# Tuning a nanobody against a Mammaliicoccus topology modulation protein

The target, a Mammaliicoccus topology modulation protein or possibly one domain of it: MKQRIMVIGCPGSGKSTLSNKLHNNLGIPLYHLDEIKWQNSNKTIDSETFEEILKNIIQLDEWIIDGNYNSTLELRMKKADIVIWLNYSRAICIFRVFKRFLQSFYRKSEGGNPKRVSWSFIKFVWNFKDNHDKRLLDLKDKYSNQNEWIILKSKYDTKLFCDKLQES

The starting nanobody, numbered sequentially rather than by an antibody scheme: QVQLQESGGGLVQAGGSLRLSCAASGSNRLLLKVGWYRQAPGKLRELVAAIKSARNIKYADSVKGRFTISRDNAKNTVYLQMNSLKAEDTAVYYCNAHVLSFLDTEDYWGQGTQVTVSS

Here is the predicted structure of the unmutated complex.
């Protein structure tokens, strides 16, 4: 049966964790946009090649694609049957992004400048969520007759969703 | 809304074979699994086979080795191949789709198709 699933949400919201659980329970191929963009740890592919790969994937009968990448958001949404949005509060999104940033510094602790996590970075993340959410809501209105939206507003909602997924 | 249409039931001699089909339409729901249940007169409805993926399939013990569930994603169809049929396989067979709708689960059922195995 055709199931084409988008997983979107703020950075650090747990998209990949949810996407892996979907893949493991449903057996549907999982594509991480970050992994497609990065051919290896050192190199990204160009935007035209990235979009061409994505266009080929979305023509398939089954896929799970996790990732935001606003420039290709509508392309995926035209083909999606299900859109899962990890829409946590702004404070939680900022905290999770900040936590991942610090964990990256801790693991690579060579001489980064931890003092450079600045008000401008926090302000950027704050404003990004507003603009991103508005665009998503506009697209939801545009495509709501084609796809089902599942909006998970908290880690509790996400945990309950995953528990229900596994119980079946 | 998910709509399920069964076909392929009928009368068959013991030891014979039938192939049931369940076509899904109208679905824009997250399908957790699709399966076949059966109900004989005076008995409770029981699971026959369920499929989540090619690698996640369950069968009732009474049908293991005789029945095979499969799916064709392009046709939105799930099949039940029934071989070595026995009189006790006589029942109404129902297609079921188990879906996750937000934070709750729902079941959609077909109308049922009669399978009758004569001795």

The site brings together the target's two termini, helical residues including Leu26, Phe161 and Leu165, and strand residues including Ile82 and Ile150. The binder meets it with all three CDRs and part of its framework.

All structures here are predicted, and every verdict on binding is computed from them rather than measured. Each design alters the parent, meaning the best design so far, and is compared with it.

## 1. Leu30→Asp and Leu103→Trp

This pair, in CDR1 and CDR3 respectively, is strongly disfavored by the calculation and yields no reliable pose. In the parent, Leu30 lies against target Ile82 and Phe161, and Leu103 against target Asp157, Leu160 and Phe161. A carboxylate on that greasy surface or an oversized indole could be responsible.

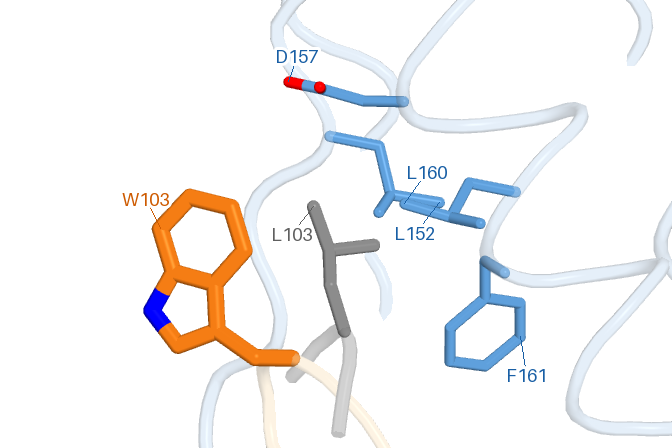
Leu103→Trp laid onto the parent's pose near target Asp157, Leu160 and Phe161, with the old side chain gray, the new one orange and target residues blue. These views use one predicted model apiece and draw its polar contacts as dashes; only those that persist from model to model count as bonds in the text.

## 2. Lys52→His and Ser53→Asp

The predicted effect of these CDR2 changes is strongly negative, again without a trustworthy pose. The parent's Lys52 only grazes target Asn25, Leu26 and Ser168, while Ser53 touches target Gly27. Such light contacts do not explain so large a loss, though the shift toward negative charge may matter.

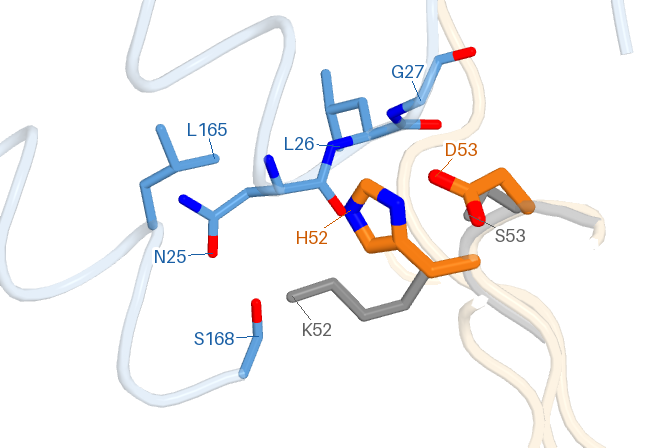
Lys52→His and Ser53→Asp laid onto the parent's pose near target Asn25, Leu26, Gly27 and Ser168.

## 3. Leu31→Ile

This CDR1 change is strongly favored by the calculation and becomes the parent. Both residues contact target Met1 and make a backbone hydrogen bond to target Gln3. Binder Lys52 newly meets target Ser168, but the contacts hardly account for the gain. Isoleucine's β-branch may steady the local backbone.

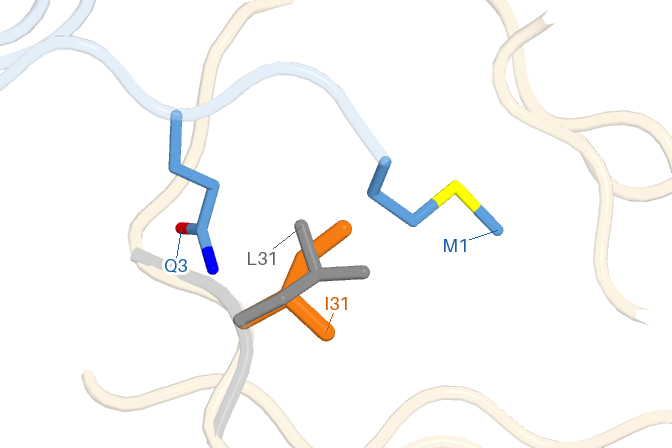
Leu31→Ile beside target Met1 and Gln3.

## 4. Asn28→Tyr and Leu30→Tyr

Two tyrosines in CDR1 are computed to be highly unfavorable. Position 28 gives up target Asp81 and a hydrogen bond to the target's Gln146 backbone. Tyr30 trades target Phe161 for Ile82 and a hydrogen bond to Gln3, while binder Ile31 loses its own bond to Gln3. The rings seem to displace the loop, and new CDR2 contacts do not compensate.

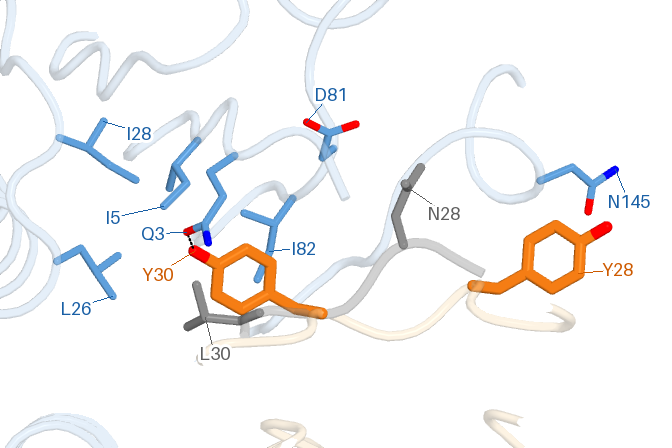
Asn28→Tyr and Leu30→Tyr with target Gln3, Asp81 and Ile82.

## 5. Leu30→Met and Leu100→Glu

The calculation strongly disfavors this CDR1 and CDR3 pair, and cannot place the binder with confidence. Both parent leucines touch target Phe161, and Leu100 also covers target Lys164 and Leu165. Burying a glutamate there looks costly despite the nearby lysine, although the methionine may contribute.

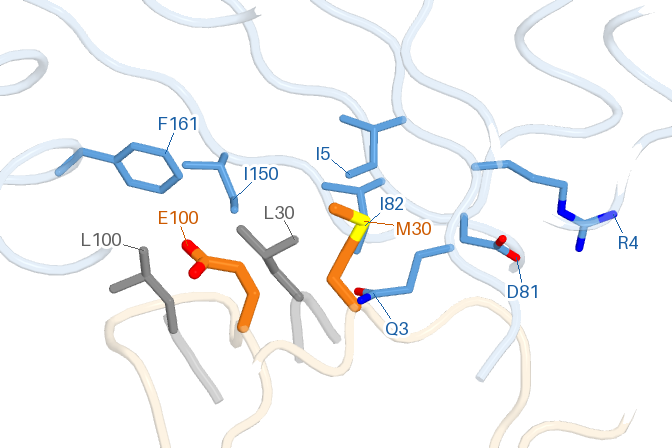
Leu30→Met and Leu100→Glu laid onto the parent's pose near target Ile82, Ile150 and Phe161.

## 6. Asn28→Pro and Leu32→Ile

The predicted effect is positive, and both CDR1 changes are carried forward. Pro28 rests against target Asp81 and Gln146, without asparagine's hydrogen bond. Position 32 moves from target Ser168 to the nonpolar Leu26 and Leu165, and binder Leu30 regains target Ile82. Better burial and a stiffer loop plausibly outweigh a lost salt bridge between framework Arg71 and target Glu62.

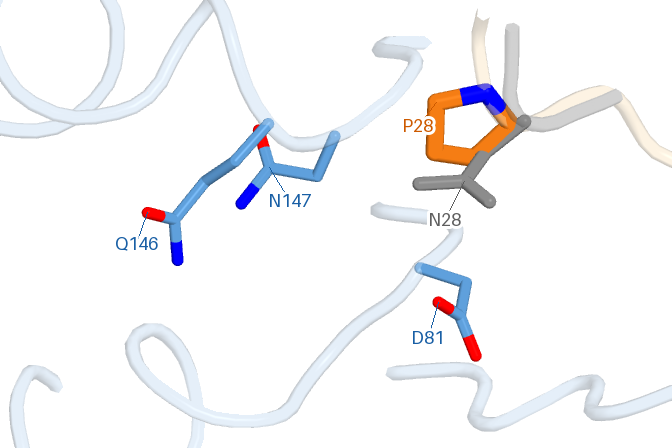
Asn28→Pro beside target Asp81, Gln146 and Asn147.

## 7. Ile31→Leu and Ile32→Arg

Together these CDR1 changes are computed to be unfavorable. Leu31 keeps the same contacts. Arg32 leaves target Leu26, stays against Leu165, and hydrogen-bonds to the target backbone at Lys164 and Glu167. Those bonds may be a poor exchange for nonpolar burial, but undoing the gain of design 3 could explain the loss by itself.

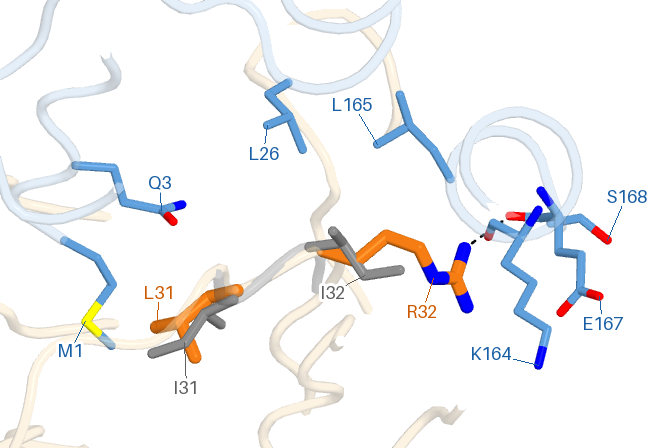
Ile31→Leu and Ile32→Arg with target Met1, Gln3, Leu26, Lys164 and Glu167.

## 8. Lys33→Arg and Ser53→Asn

This CDR1 and CDR2 pair is computed to be about neutral, so the parent stays. Arg33 merely brushes target Ser168, as the lysine does. Asn53 keeps serine's contact with target Leu26 and adds a hydrogen bond to the target's Asn25 backbone, which may only repay the cost of shedding water.

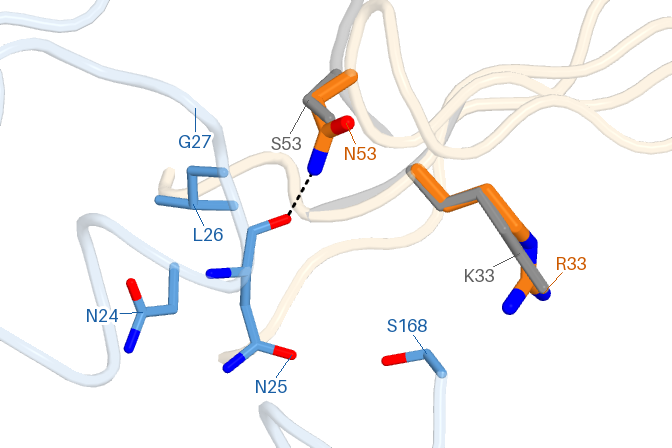
Lys33→Arg and Ser53→Asn near target Asn25, Leu26 and Ser168.

## 9. Leu100→Glu and Leu103→Phe

These CDR3 changes have a large negative predicted effect, leaving the pose uncertain. The parent's Leu100 covers target Phe161, Lys164 and Leu165, and Leu103 meets target Asp157 and Leu160. Glu100 is shared with design 5, which makes it a suspect, but an aromatic at 103 also echoes design 1.

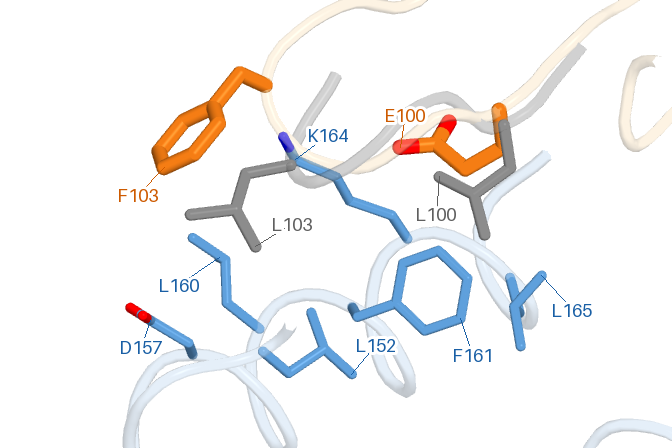
Leu100→Glu and Leu103→Phe with target Asp157, Leu160, Phe161, Lys164 and Leu165.

## 10. Pro28→Arg and Phe102→Tyr

The calculation is essentially indifferent to this pair, and it is not kept. In CDR1, Arg28 leaves target Asp81 and hydrogen-bonds to the target's Asn145 backbone. In CDR3, Tyr102 retains target Leu152, adds Ile151 and hydrogen-bonds to Asp157. Either both positions tolerate polar groups or the effects cancel.

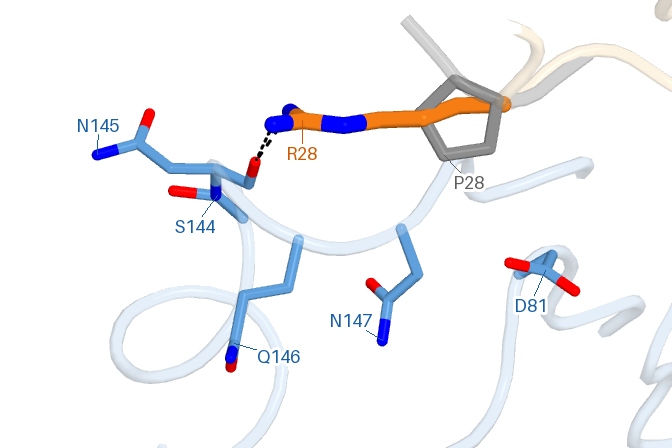
Pro28→Arg near target Asp81, Asn145 and Gln146.

## 11. Lys52→Arg and Ser53→Gly

The predicted effect in CDR2 is negligible, and the parent stands. Arg52 keeps lysine's hydrogen bond to the target's Leu165 backbone and adds one at Ser168. Gly53 largely releases target Leu26, whose backbone now pairs with binder Ala54. Binder Ile32 loses target Leu26 and Leu165, so polar gains may be offset by poorer packing.

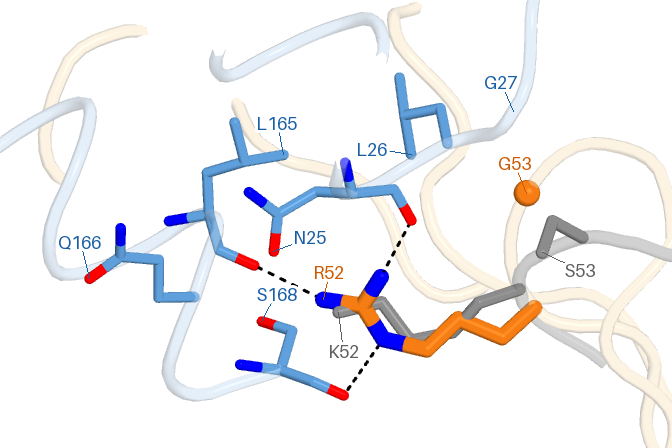
Lys52→Arg and Ser53→Gly with target Leu26, Leu165 and Ser168.

## 12. Arg29→Tyr and Ser53→Gly

This combination is strongly disfavored by the calculation. In CDR1, Tyr29 still touches target Glu148 but cannot keep arginine's salt bridge, and binder Leu30 loses target Ile150. Gly53 again slackens contact with target Leu26. Since design 11 tolerates that glycine, albeit alongside Arg52, losing Arg29 is the likelier cause.

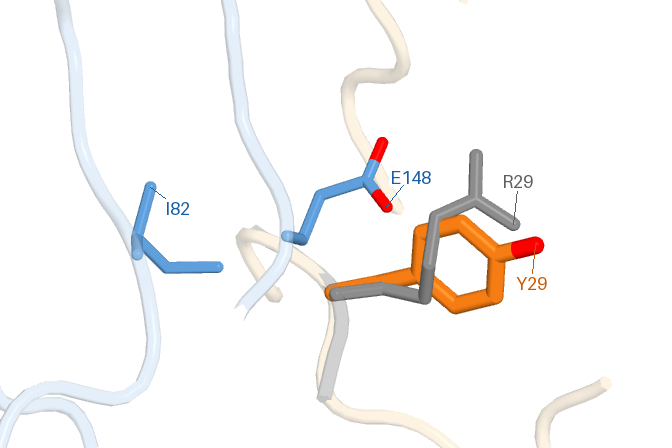
Arg29→Tyr near target Ile82 and Glu148.

## 13. Lys52→Tyr and Leu100→Ser

The predicted effect is sharply negative. In CDR2, Tyr52 loses the hydrogen bond to the target's Leu165 backbone and only skims the surface. In CDR3, Ser100 scarcely reaches target Phe161 and abandons Lys164 and Leu165. Either loss could loosen the hold on the target's C-terminal helix.

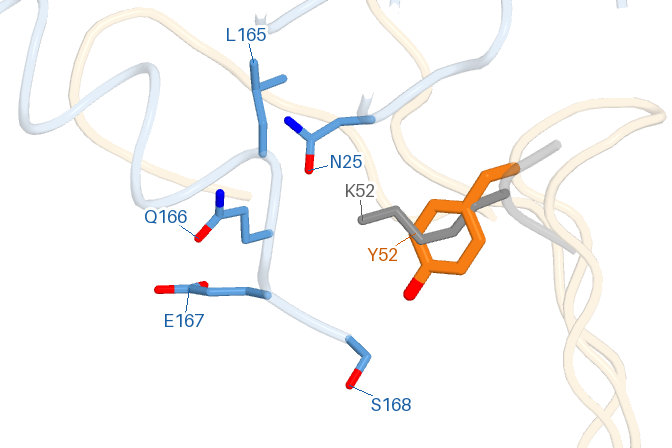
Lys52→Tyr near target Asn25, Leu165 and Ser168.

## 14. Lys33→Arg and Leu103→Thr

This pair is computed to be favorable and becomes the parent. In CDR1, Arg33 now hydrogen-bonds to the target's Ser168 backbone, and binder Lys52 gains a bond to the target's Glu167 backbone. In CDR3, Thr103 keeps target Asp157 and Leu160, a partly polar spot that may suit a small hydroxyl-bearing residue. Arg33 brings no net gain in design 8, which hints at Thr103 or the combination, but neither change is isolated.

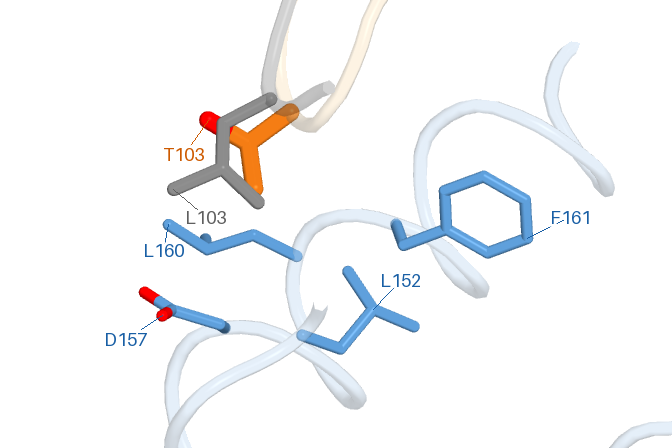
Leu103→Thr beside target Asp157, Leu160 and Phe161.

## 15. Leu30→Ile

Alone, this CDR1 change is disfavored by the calculation. Ile30 keeps target Ile82, Ile150 and Phe161 and even adds Leu26. However, binder Ile32 loses Leu26, and binder Arg33 and Lys52 lose their bonds to target Ser168 and Leu165. Moving the branch toward the backbone may disturb the neighbors, so shape seems to matter as well as hydrophobicity.

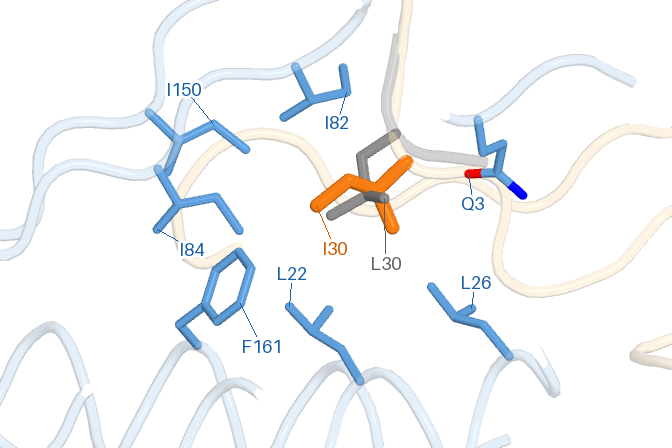
Leu30→Ile among target Leu26, Ile82, Ile150 and Phe161.

## 16. Pro28→Trp and Leu100→Tyr

These aromatics have a negative predicted effect. In CDR1, Trp28 moves from target Asp81 to Asn145 and Gln146. In CDR3, Tyr100 keeps target Phe161 and Lys164 but exchanges Leu165 for Ile150, and binder Phe102 loses target Leu152. The added bulk may unseat the loops, despite a new salt bridge from binder Asp104 to target Lys164.

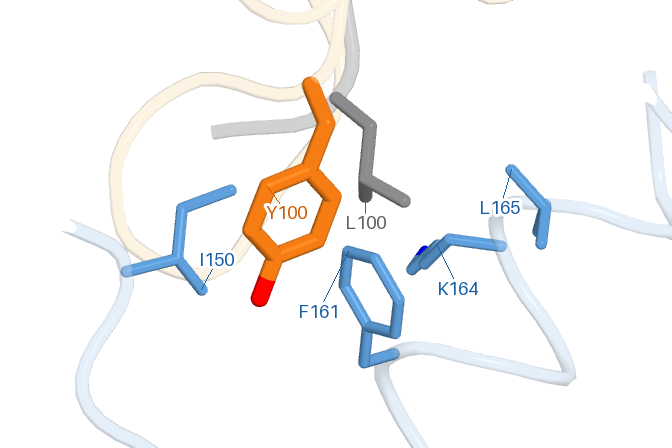
Leu100→Tyr with target Ile150, Phe161, Lys164 and Leu165.

## 17. Leu100→Val and Phe102→Leu

Shrinking these CDR3 side chains is computed to be unfavorable. Val100 holds target Phe161 and Lys164 but falls short of Leu165, while Leu102 keeps target Leu152 but loses Asp157. Both remain nonpolar, so reduced reach is a plausible explanation.

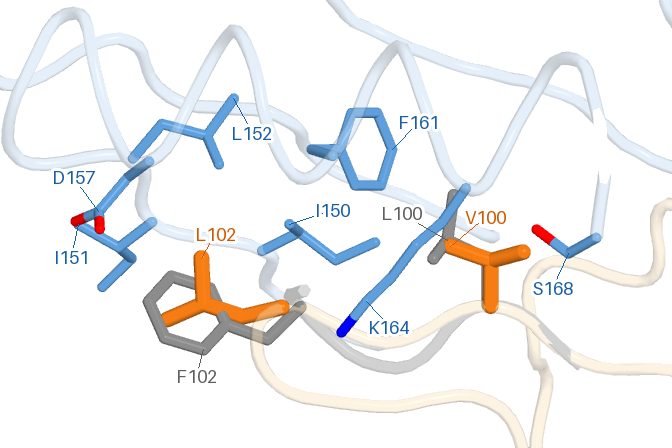
Leu100→Val and Phe102→Leu with target Leu152, Asp157, Phe161 and Lys164.

## What the predictions favor at this site

The best overall is design 14, carrying Asn28→Pro, Leu31→Ile, Leu32→Ile, Lys33→Arg and Leu103→Thr. It is strongly favored over the start, with a confidently predicted interface.

Its sequence: QVQLQESGGGLVQAGGSLRLSCAASGSPRLIIRVGWYRQAPGKLRELVAAIKSARNIKYADSVKGRFTISRDNAKNTVYLQMNSLKAEDTAVYYCNAHVLSFTDTEDYWGQGTQVTVSS

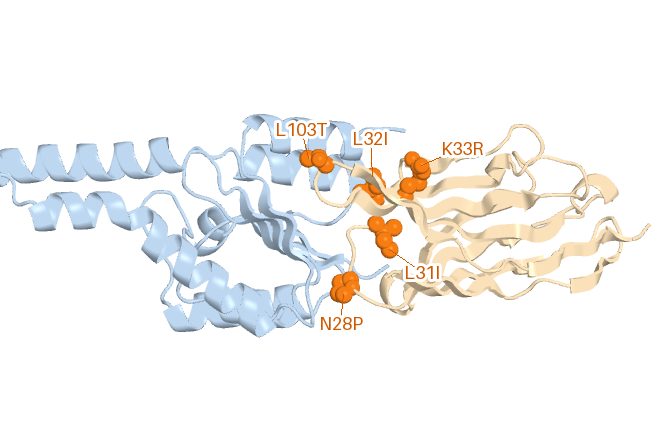
The final complex, with the target pale blue, the binder pale orange and side chains that differ from the start as orange spheres.

The predictions favor closely fitted aliphatic side chains at the center: binder Leu30 against target Ile82, Ile150 and Phe161, Ile32 against target Leu26 and Leu165, and Leu100 against target Phe161, Lys164 and Leu165. Single changes support isoleucine at binder position 31 and leucine at 30; the other preferences are inferred from pairs.

Around that center, the modeled binder uses Arg29 to pair with target Glu148, and long basic residues at 33 and 52 to reach the target's C-terminal backbone. It has proline at 28, an aromatic at 102 and a compact threonine at 103, while 53 accepts small uncharged residues. Framework Ala24, Asn73 and Asn76 hold the target's N-terminus.

Designs with acidic residues at binder positions 30, 53 or 100, aromatics at 28, 29, 30, 52, 100 or 103, or a smaller residue at 100 are all disfavored. Extra hydrogen bonds alone do not reliably improve predicted binding, especially when they come at the expense of the nonpolar fit.